The target was a MaoC-like domain-containing protein from Archaea.

Target sequence: MQFFEDFAAGDTHEFGAYDVTESEVLEFAEQYDPQWFHTDPERAESESMYGGVIASGWHTTAMTMRLLVDGFLGDSAALGAKGVDELRWWKPVYPGDTLVVENEVLETTVETDSRGLVEIRTTTRAERESGEVEKVCSFVSYVMFARRDDDAE

Starting minibinder sequence: SNMSAKEKIRDFLEKNKGDEDFFHNLAALYVEVSAEHPEHAKAFLKFMQRVNKGAMSNEKMYEKLKEFAAELQ

Predicted starting complex, target first:
Amino acid sequence: MQFFEDFAAGDTHEFGAYDVTESEVLEFAEQYDPQWFHTDPERAESESMYGGVIASGWHTTAMTMRLLVDGFLGDSAALGAKGVDELRWWKPVYPGDTLVVENEVLETTVETDSRGLVEIRTTTRAERESGEVEKVCSFVSYVMFARRDDDAE
Amino acid sequence: SNMSAKEKIRDFLEKNKGDEDFFHNLAALYVEVSAEHPEHAKAFLKFMQRVNKGAMSNEKMYEKLKEFAAELQ
């Protein structure tokens, strides 16, 4: 289990993989982002500049969050995040893509005797079915972690 | 503007080389050129679809857009 003290600026970690399926792209979009190039495969294929349905940017962010939980946050003393800055959707995410995530710790700050703040850059990359790898999403998050009890040491 | 589609694309290439937002800027160019020069809209749509399905890096997109512009009348 990782606590605030286990993070240092410059630390990097990679997590993966997440296989993107068409059914989940359509399901997410119907609920949360029902633009036609996210929900209508035939129209997206013929009329969109994407040439097929693509995941909502919010769905890409959610799939990124799933990878962060599975590979990083689920075995940590995380207390939640204060927010997210600089969210960018660089390139589309397609059904058939495989997502991987890289974190870089940018800064750590003690906030209280019991809590520290870790500023983390997250970058999501998609491996296309062709084998090409592209950056599709990035953001900076401000994640709170519990501090270790000094008396237990 | 009185700029041809070819001139607009060449101006875009000059101003956007190496820009990490190249794809978003290209998407905006596609919309603008297609609206101003509808005679090229279908060809540009096919170009955009090919670039996206080809999973091209920004640098490869740049080179392909340069080739596309050279083929326009």

All structures and outcomes here were computed rather than measured, so every statement about binding is a prediction drawn from a modeled interface.

The first round tried Q49N in the binder's helix 3, where glutamine hydrogen-bonded to the backbone of target E45, S46 and S48 and lay against M49 and G51. The variant was a far poorer predicted binder. No reliable pose emerged, but asparagine, one methylene shorter, may have been unable to reach those backbone partners.

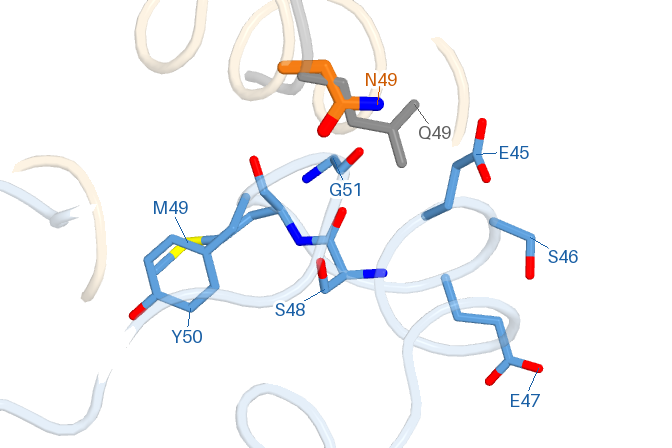
Q49N, with the old side chain in gray, the new one in orange and target residues E45 through G51 in blue. The close-ups each come from a single predicted structure, whose polar contacts are dashed; the description keeps to bonds found in a majority of the models.

Round 2, Q49R+M61D, changed the same glutamine along with a helix 4 methionine that grazed target K91. The pair was predicted to be deleterious. Binder D61 formed a salt bridge with K91, and binder N52 gained a backbone hydrogen bond to target Y94, but R49 kept only the S46 bond from glutamine's network. That loss may have outweighed the gains, though neither mutation was tested alone.

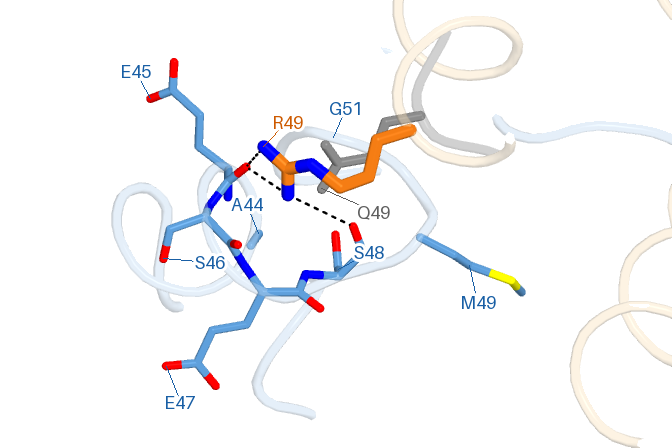
Q49R beside target residues A44 through M49 and G51.

Next came K53R, at a helix 3 lysine that rested on target G51 and hydrogen-bonded to its backbone. The mutation was predicted to be neutral, leaving the starting design as the running best. Arginine reproduced both contacts, suggesting that either long, positive side chain could serve.

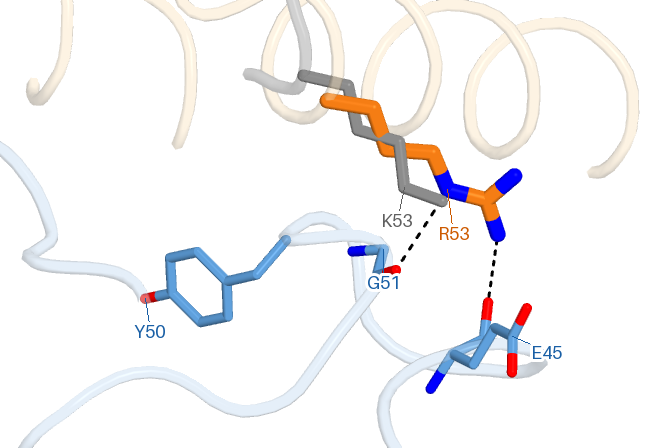
K53R near target E45, Y50 and G51.

Round 4 made A55G in the loop after helix 3, where alanine leaned on target R128 and E132. This was a better predicted binder and became the running best. Glycine only brushed target R128, E132 and E134, so added contact did not explain the gain. Removing the methyl group may have relieved crowding or let the loop relax.

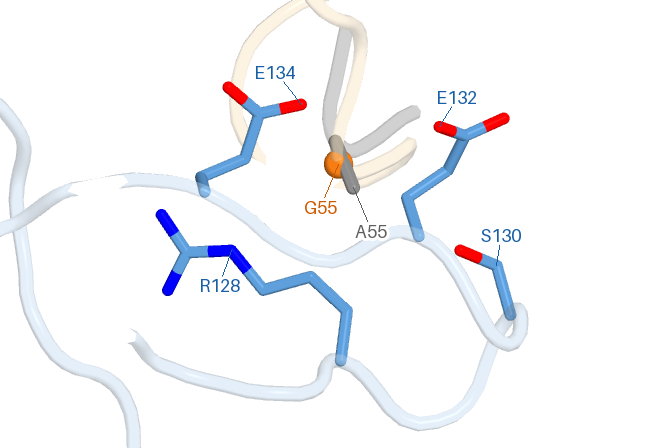
A55G facing target R128, S130, E132 and E134.

In round 5, A27W+M61Q replaced a helix 2 alanine touching target M49 and the methionine near target K91. Together they were predicted to be neutral and were not kept. W27 and Q61 had the same partners as their predecessors, while binder L45 met target M49 and binder K53 met target Y94, apparently to no net advantage.

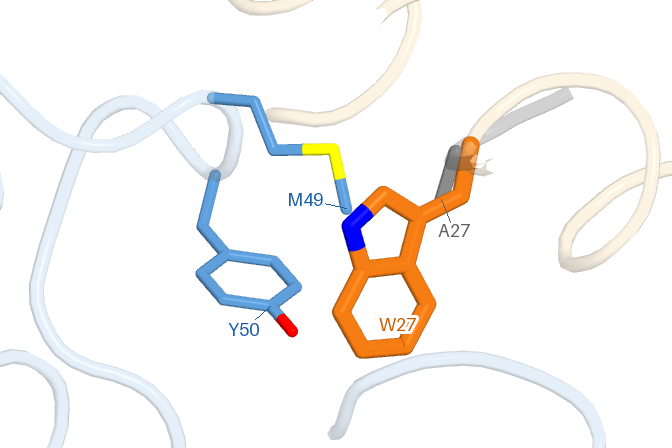
A27W alongside target M49 and Y50.

Round 6 tested F23Y, on a helix 2 ring nestled against target Y50, K91 and P92. Predicted to be beneficial, it joined A55G in the running best. Tyrosine retained the K91 and P92 contacts but not Y50. Binder E20 also lost its salt bridge to target K135, and binder Q49 its bond to target S46, so the contacts left this gain unexplained.

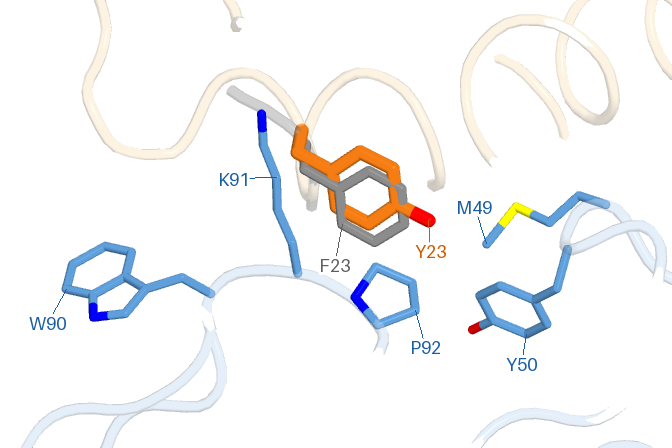
F23Y among target M49, Y50, W90, K91 and P92.

M3L, in round 7, altered a loop residue near the binder's N-terminus with no lasting target contact. The prediction was neutral, and the running best stood. Leucine likewise stayed off the interface, probably explaining the result, although a salt bridge appeared between binder K60 and target E132.

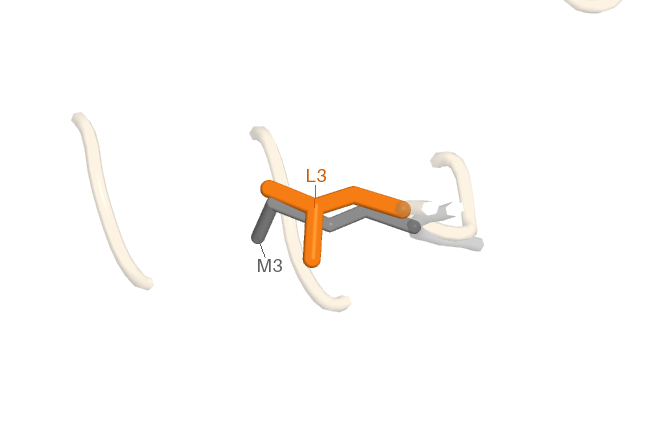
M3L, with no target residue close enough to draw.

Round 8 introduced L45M in helix 3, where leucine skimmed target S46 through M49. It too was predicted to be neutral and was set aside. Methionine settled more closely against S46, E47 and S48, but a nonpolar chain probably gained little from this polar stretch.

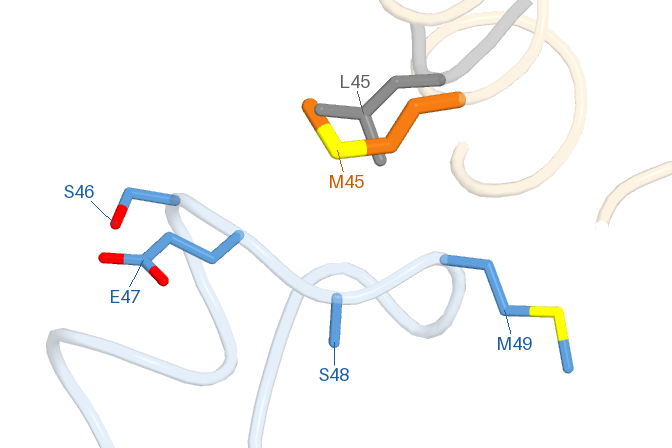
L45M next to target S46 through M49.

In round 9, L45F put an aromatic ring in place of that lightly touching leucine. The result was a poorer predicted binder. Phenylalanine contacted target E47 and S48, and binder E20 regained its salt bridge to target K135. The rigid ring may have fitted this polar edge less readily than leucine or flexible methionine.

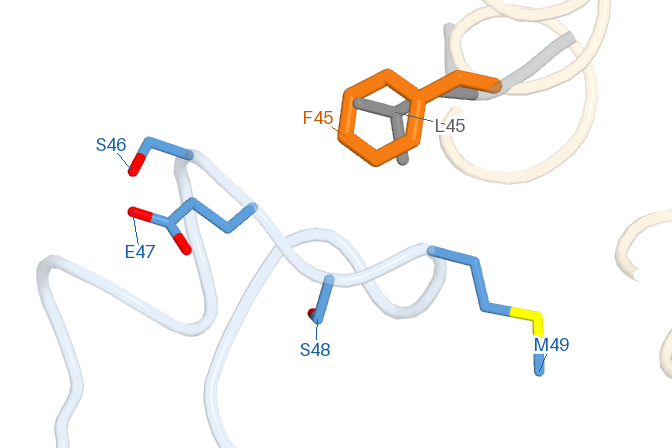
L45F next to target S46 through M49.

Round 10 turned to N52D, at a helix 3 asparagine that hydrogen-bonded to the backbone of target M49 and sat against Y50. This was predicted to be strongly deleterious. Aspartate kept the Y50 contact but lost the hydrogen bond, and the return of binder E20's salt bridge did not compensate. A charged carboxylate cannot donate to a backbone carbonyl and is costly to bury, either of which could explain the drop.

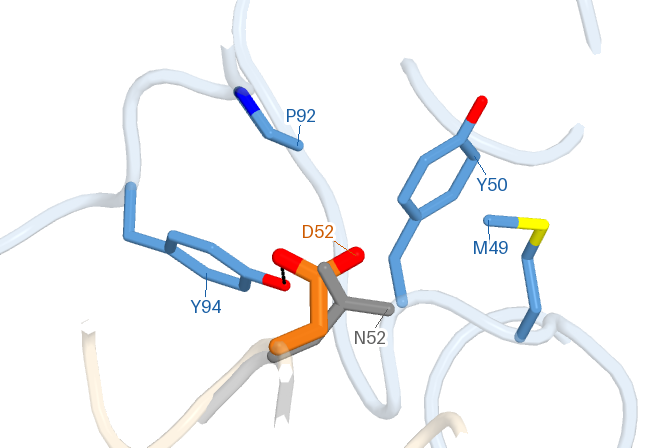
N52D with target M49, Y50, P92 and Y94.

K53W followed in round 11, replacing the lysine that now simply rested on target G51. The design was a much poorer predicted binder. Binder E20's salt bridge reappeared, but tryptophan found no stable target contact. Its broad ring presumably could not lie where slender lysine and arginine had.

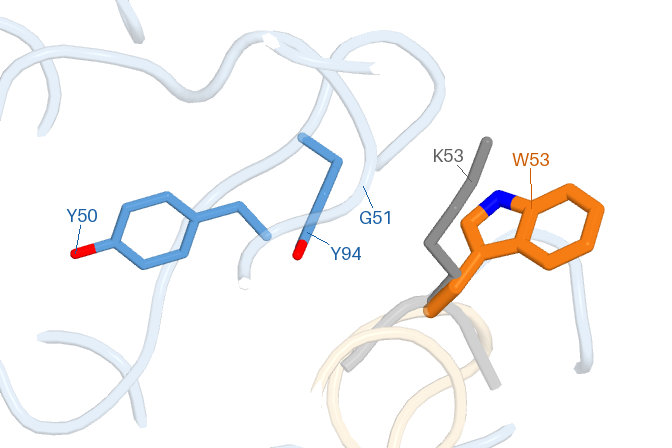
K53W near target Y50, G51 and Y94.

Round 12 combined E20A+H24Y. Both original residues, one in a loop and one in helix 2, touched target W90, and histidine also hydrogen-bonded to the backbone of target W89. The combination was predicted to be highly deleterious. Tyrosine lay against both tryptophans and bonded to their backbones, while alanine scarcely reached W90. Losing glutamate or accommodating the larger ring could have been responsible.

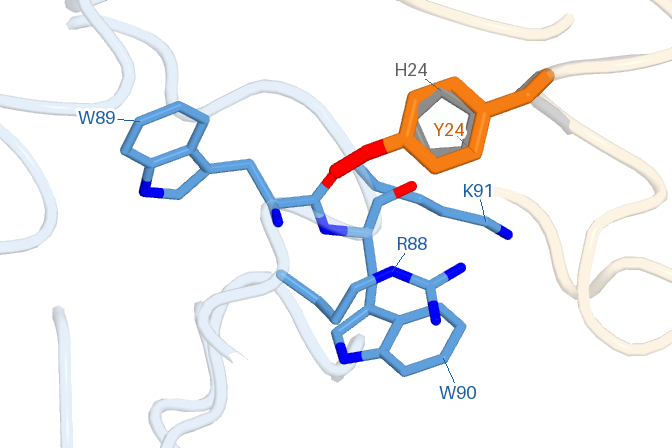
H24Y beside target R88 through K91.

Round 13 applied Q49N to the updated running best, whose glutamine hydrogen-bonded to the backbone of target E45 and S48, touched M49 and G51, and shared a main-chain hydrogen bond with M49. Again the variant was a far poorer predicted binder. Asparagine bonded only to the backbone of target G51, supporting the idea that glutamine's length mattered.

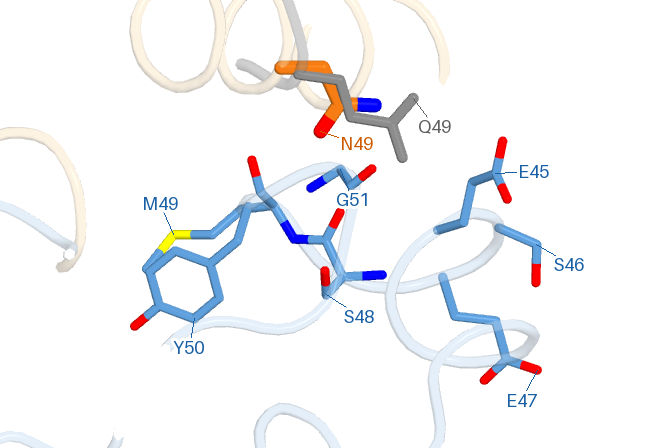
Q49N against target E45 through G51.

In round 14, N58T replaced a helix 4 asparagine that hydrogen-bonded to target K91. The mutation was predicted to be deleterious. Threonine made only glancing contact, its hydroxyl probably sitting too near the binder's backbone to preserve the bond.

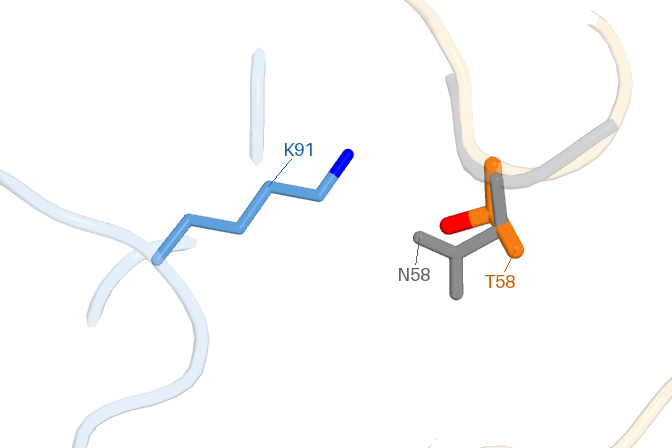
N58T opposite target K91.

Y23I, in round 15, exchanged the tyrosine lying across target K91 and P92 for a branched aliphatic residue. A much poorer predicted binder resulted. Isoleucine reached K91 but not P92. Phenylalanine and tyrosine had covered both, suggesting that a flat aromatic face suited the proline ring.

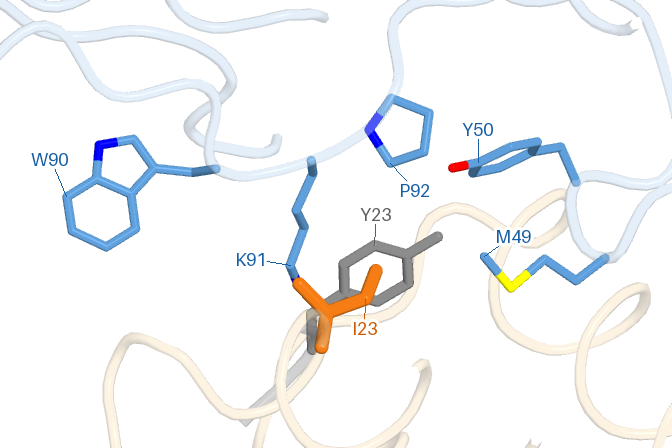
Y23I among target M49, Y50, W90, K91 and P92.

Round 16 made M48W in helix 3, where the binder's methionine met target M49. It was predicted to be strongly deleterious. Tryptophan still touched M49, but binder Q49 lost its main-chain hydrogen bond to that residue, as though the added bulk had pushed the backbones apart.

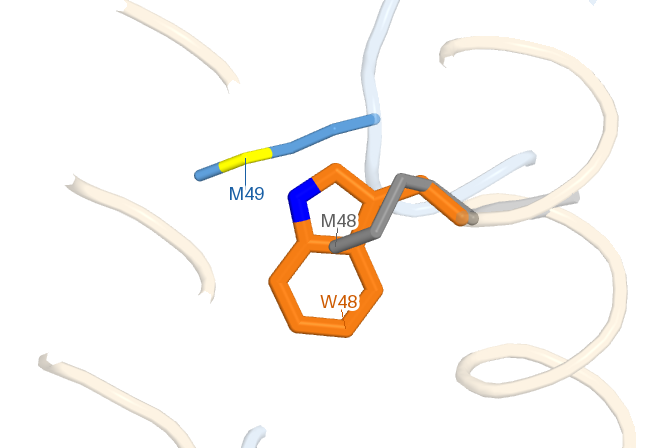
M48W against target M49.

Round 17 paired A27Q+N52S. The alanine had touched target M49, while the asparagine had bonded to that residue's backbone and contacted target Y50. The variant was a better predicted binder, and both mutations entered the running best. Q27 kept the M49 contact and added a hydrogen bond to Y50, while S52, a donor unlike aspartate, preserved asparagine's interactions. The new bond may have helped, but neither mutation could be credited alone.

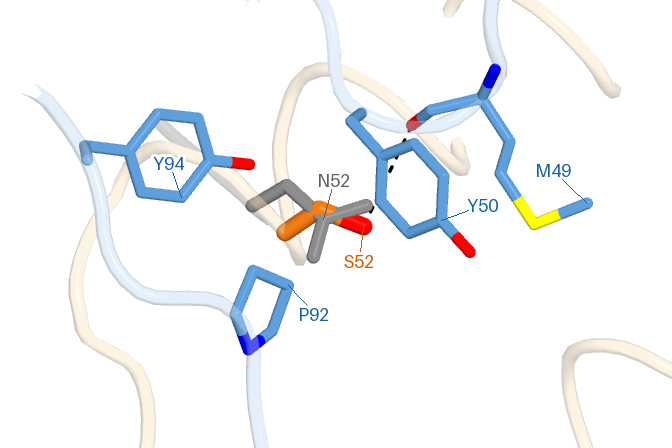
N52S with target M49, Y50, P92 and Y94.

Round 18 tried K53V, with the lysine now bonding to the backbone of target G51 and lying against Y94. This was predicted to be deleterious. Valine touched G51 without a hydrogen bond. Binder Q49 traded its main-chain bond with target M49 for a bond to target S46, and binder S52 gained a backbone bond to target Y94. Valine likely lacked the reach and polar tip of lysine or arginine.

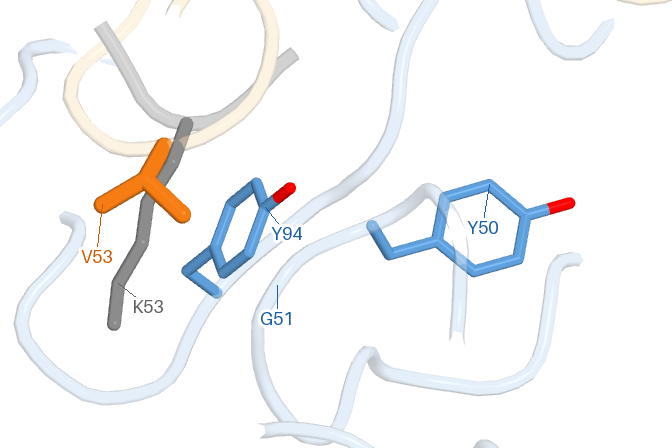
K53V near target Y50, G51 and Y94.

The best design overall carried F23Y+A27Q+N52S+A55G. It was a far better predicted binder than the start, with a confidently modeled interface.

Final sequence: SNMSAKEKIRDFLEKNKGDEDFYHNLQALYVEVSAEHPEHAKAFLKFMQRVSKGGMSNEKMYEKLKEFAAELQ

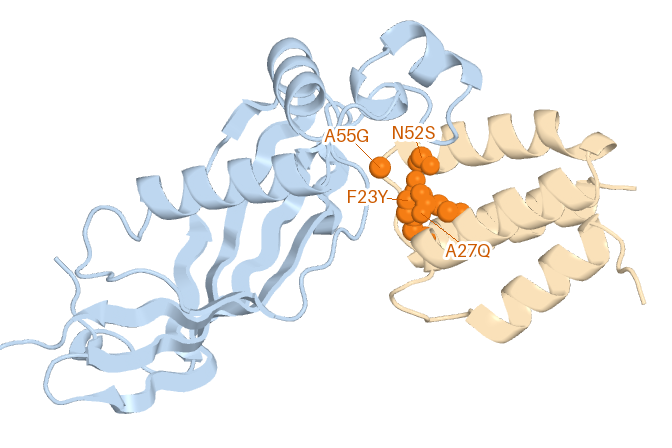
The final complex, with the target in pale blue, the binder in pale orange and the changed side chains as orange spheres.

The predictions favored a binder that gripped two stretches of the target. Along target E45 through G51, they favored glutamine at binder position 49, a small hydrogen-bond donor at 52, and lysine or arginine at 53, all bonding to backbone. Binder M48, Y30 and Q27 gathered around target M49, with Q27 favored in combination with S52. Along target W89 through P92, they favored an aromatic ring at binder position 23, preferably tyrosine, asparagine at 58, and retention of the E20 and H24 pair. Glycine was preferred to alanine at binder position 55.

The predictions argued against shortening binder Q49, a negative charge at 52, bulky rings at 45, 48 or 53, and beta-branched residues at 23, 53 or 58. Extra contact alone did not reliably improve predicted binding, and side chains of suitable length, shape and hydrogen-bonding ability appeared to matter more.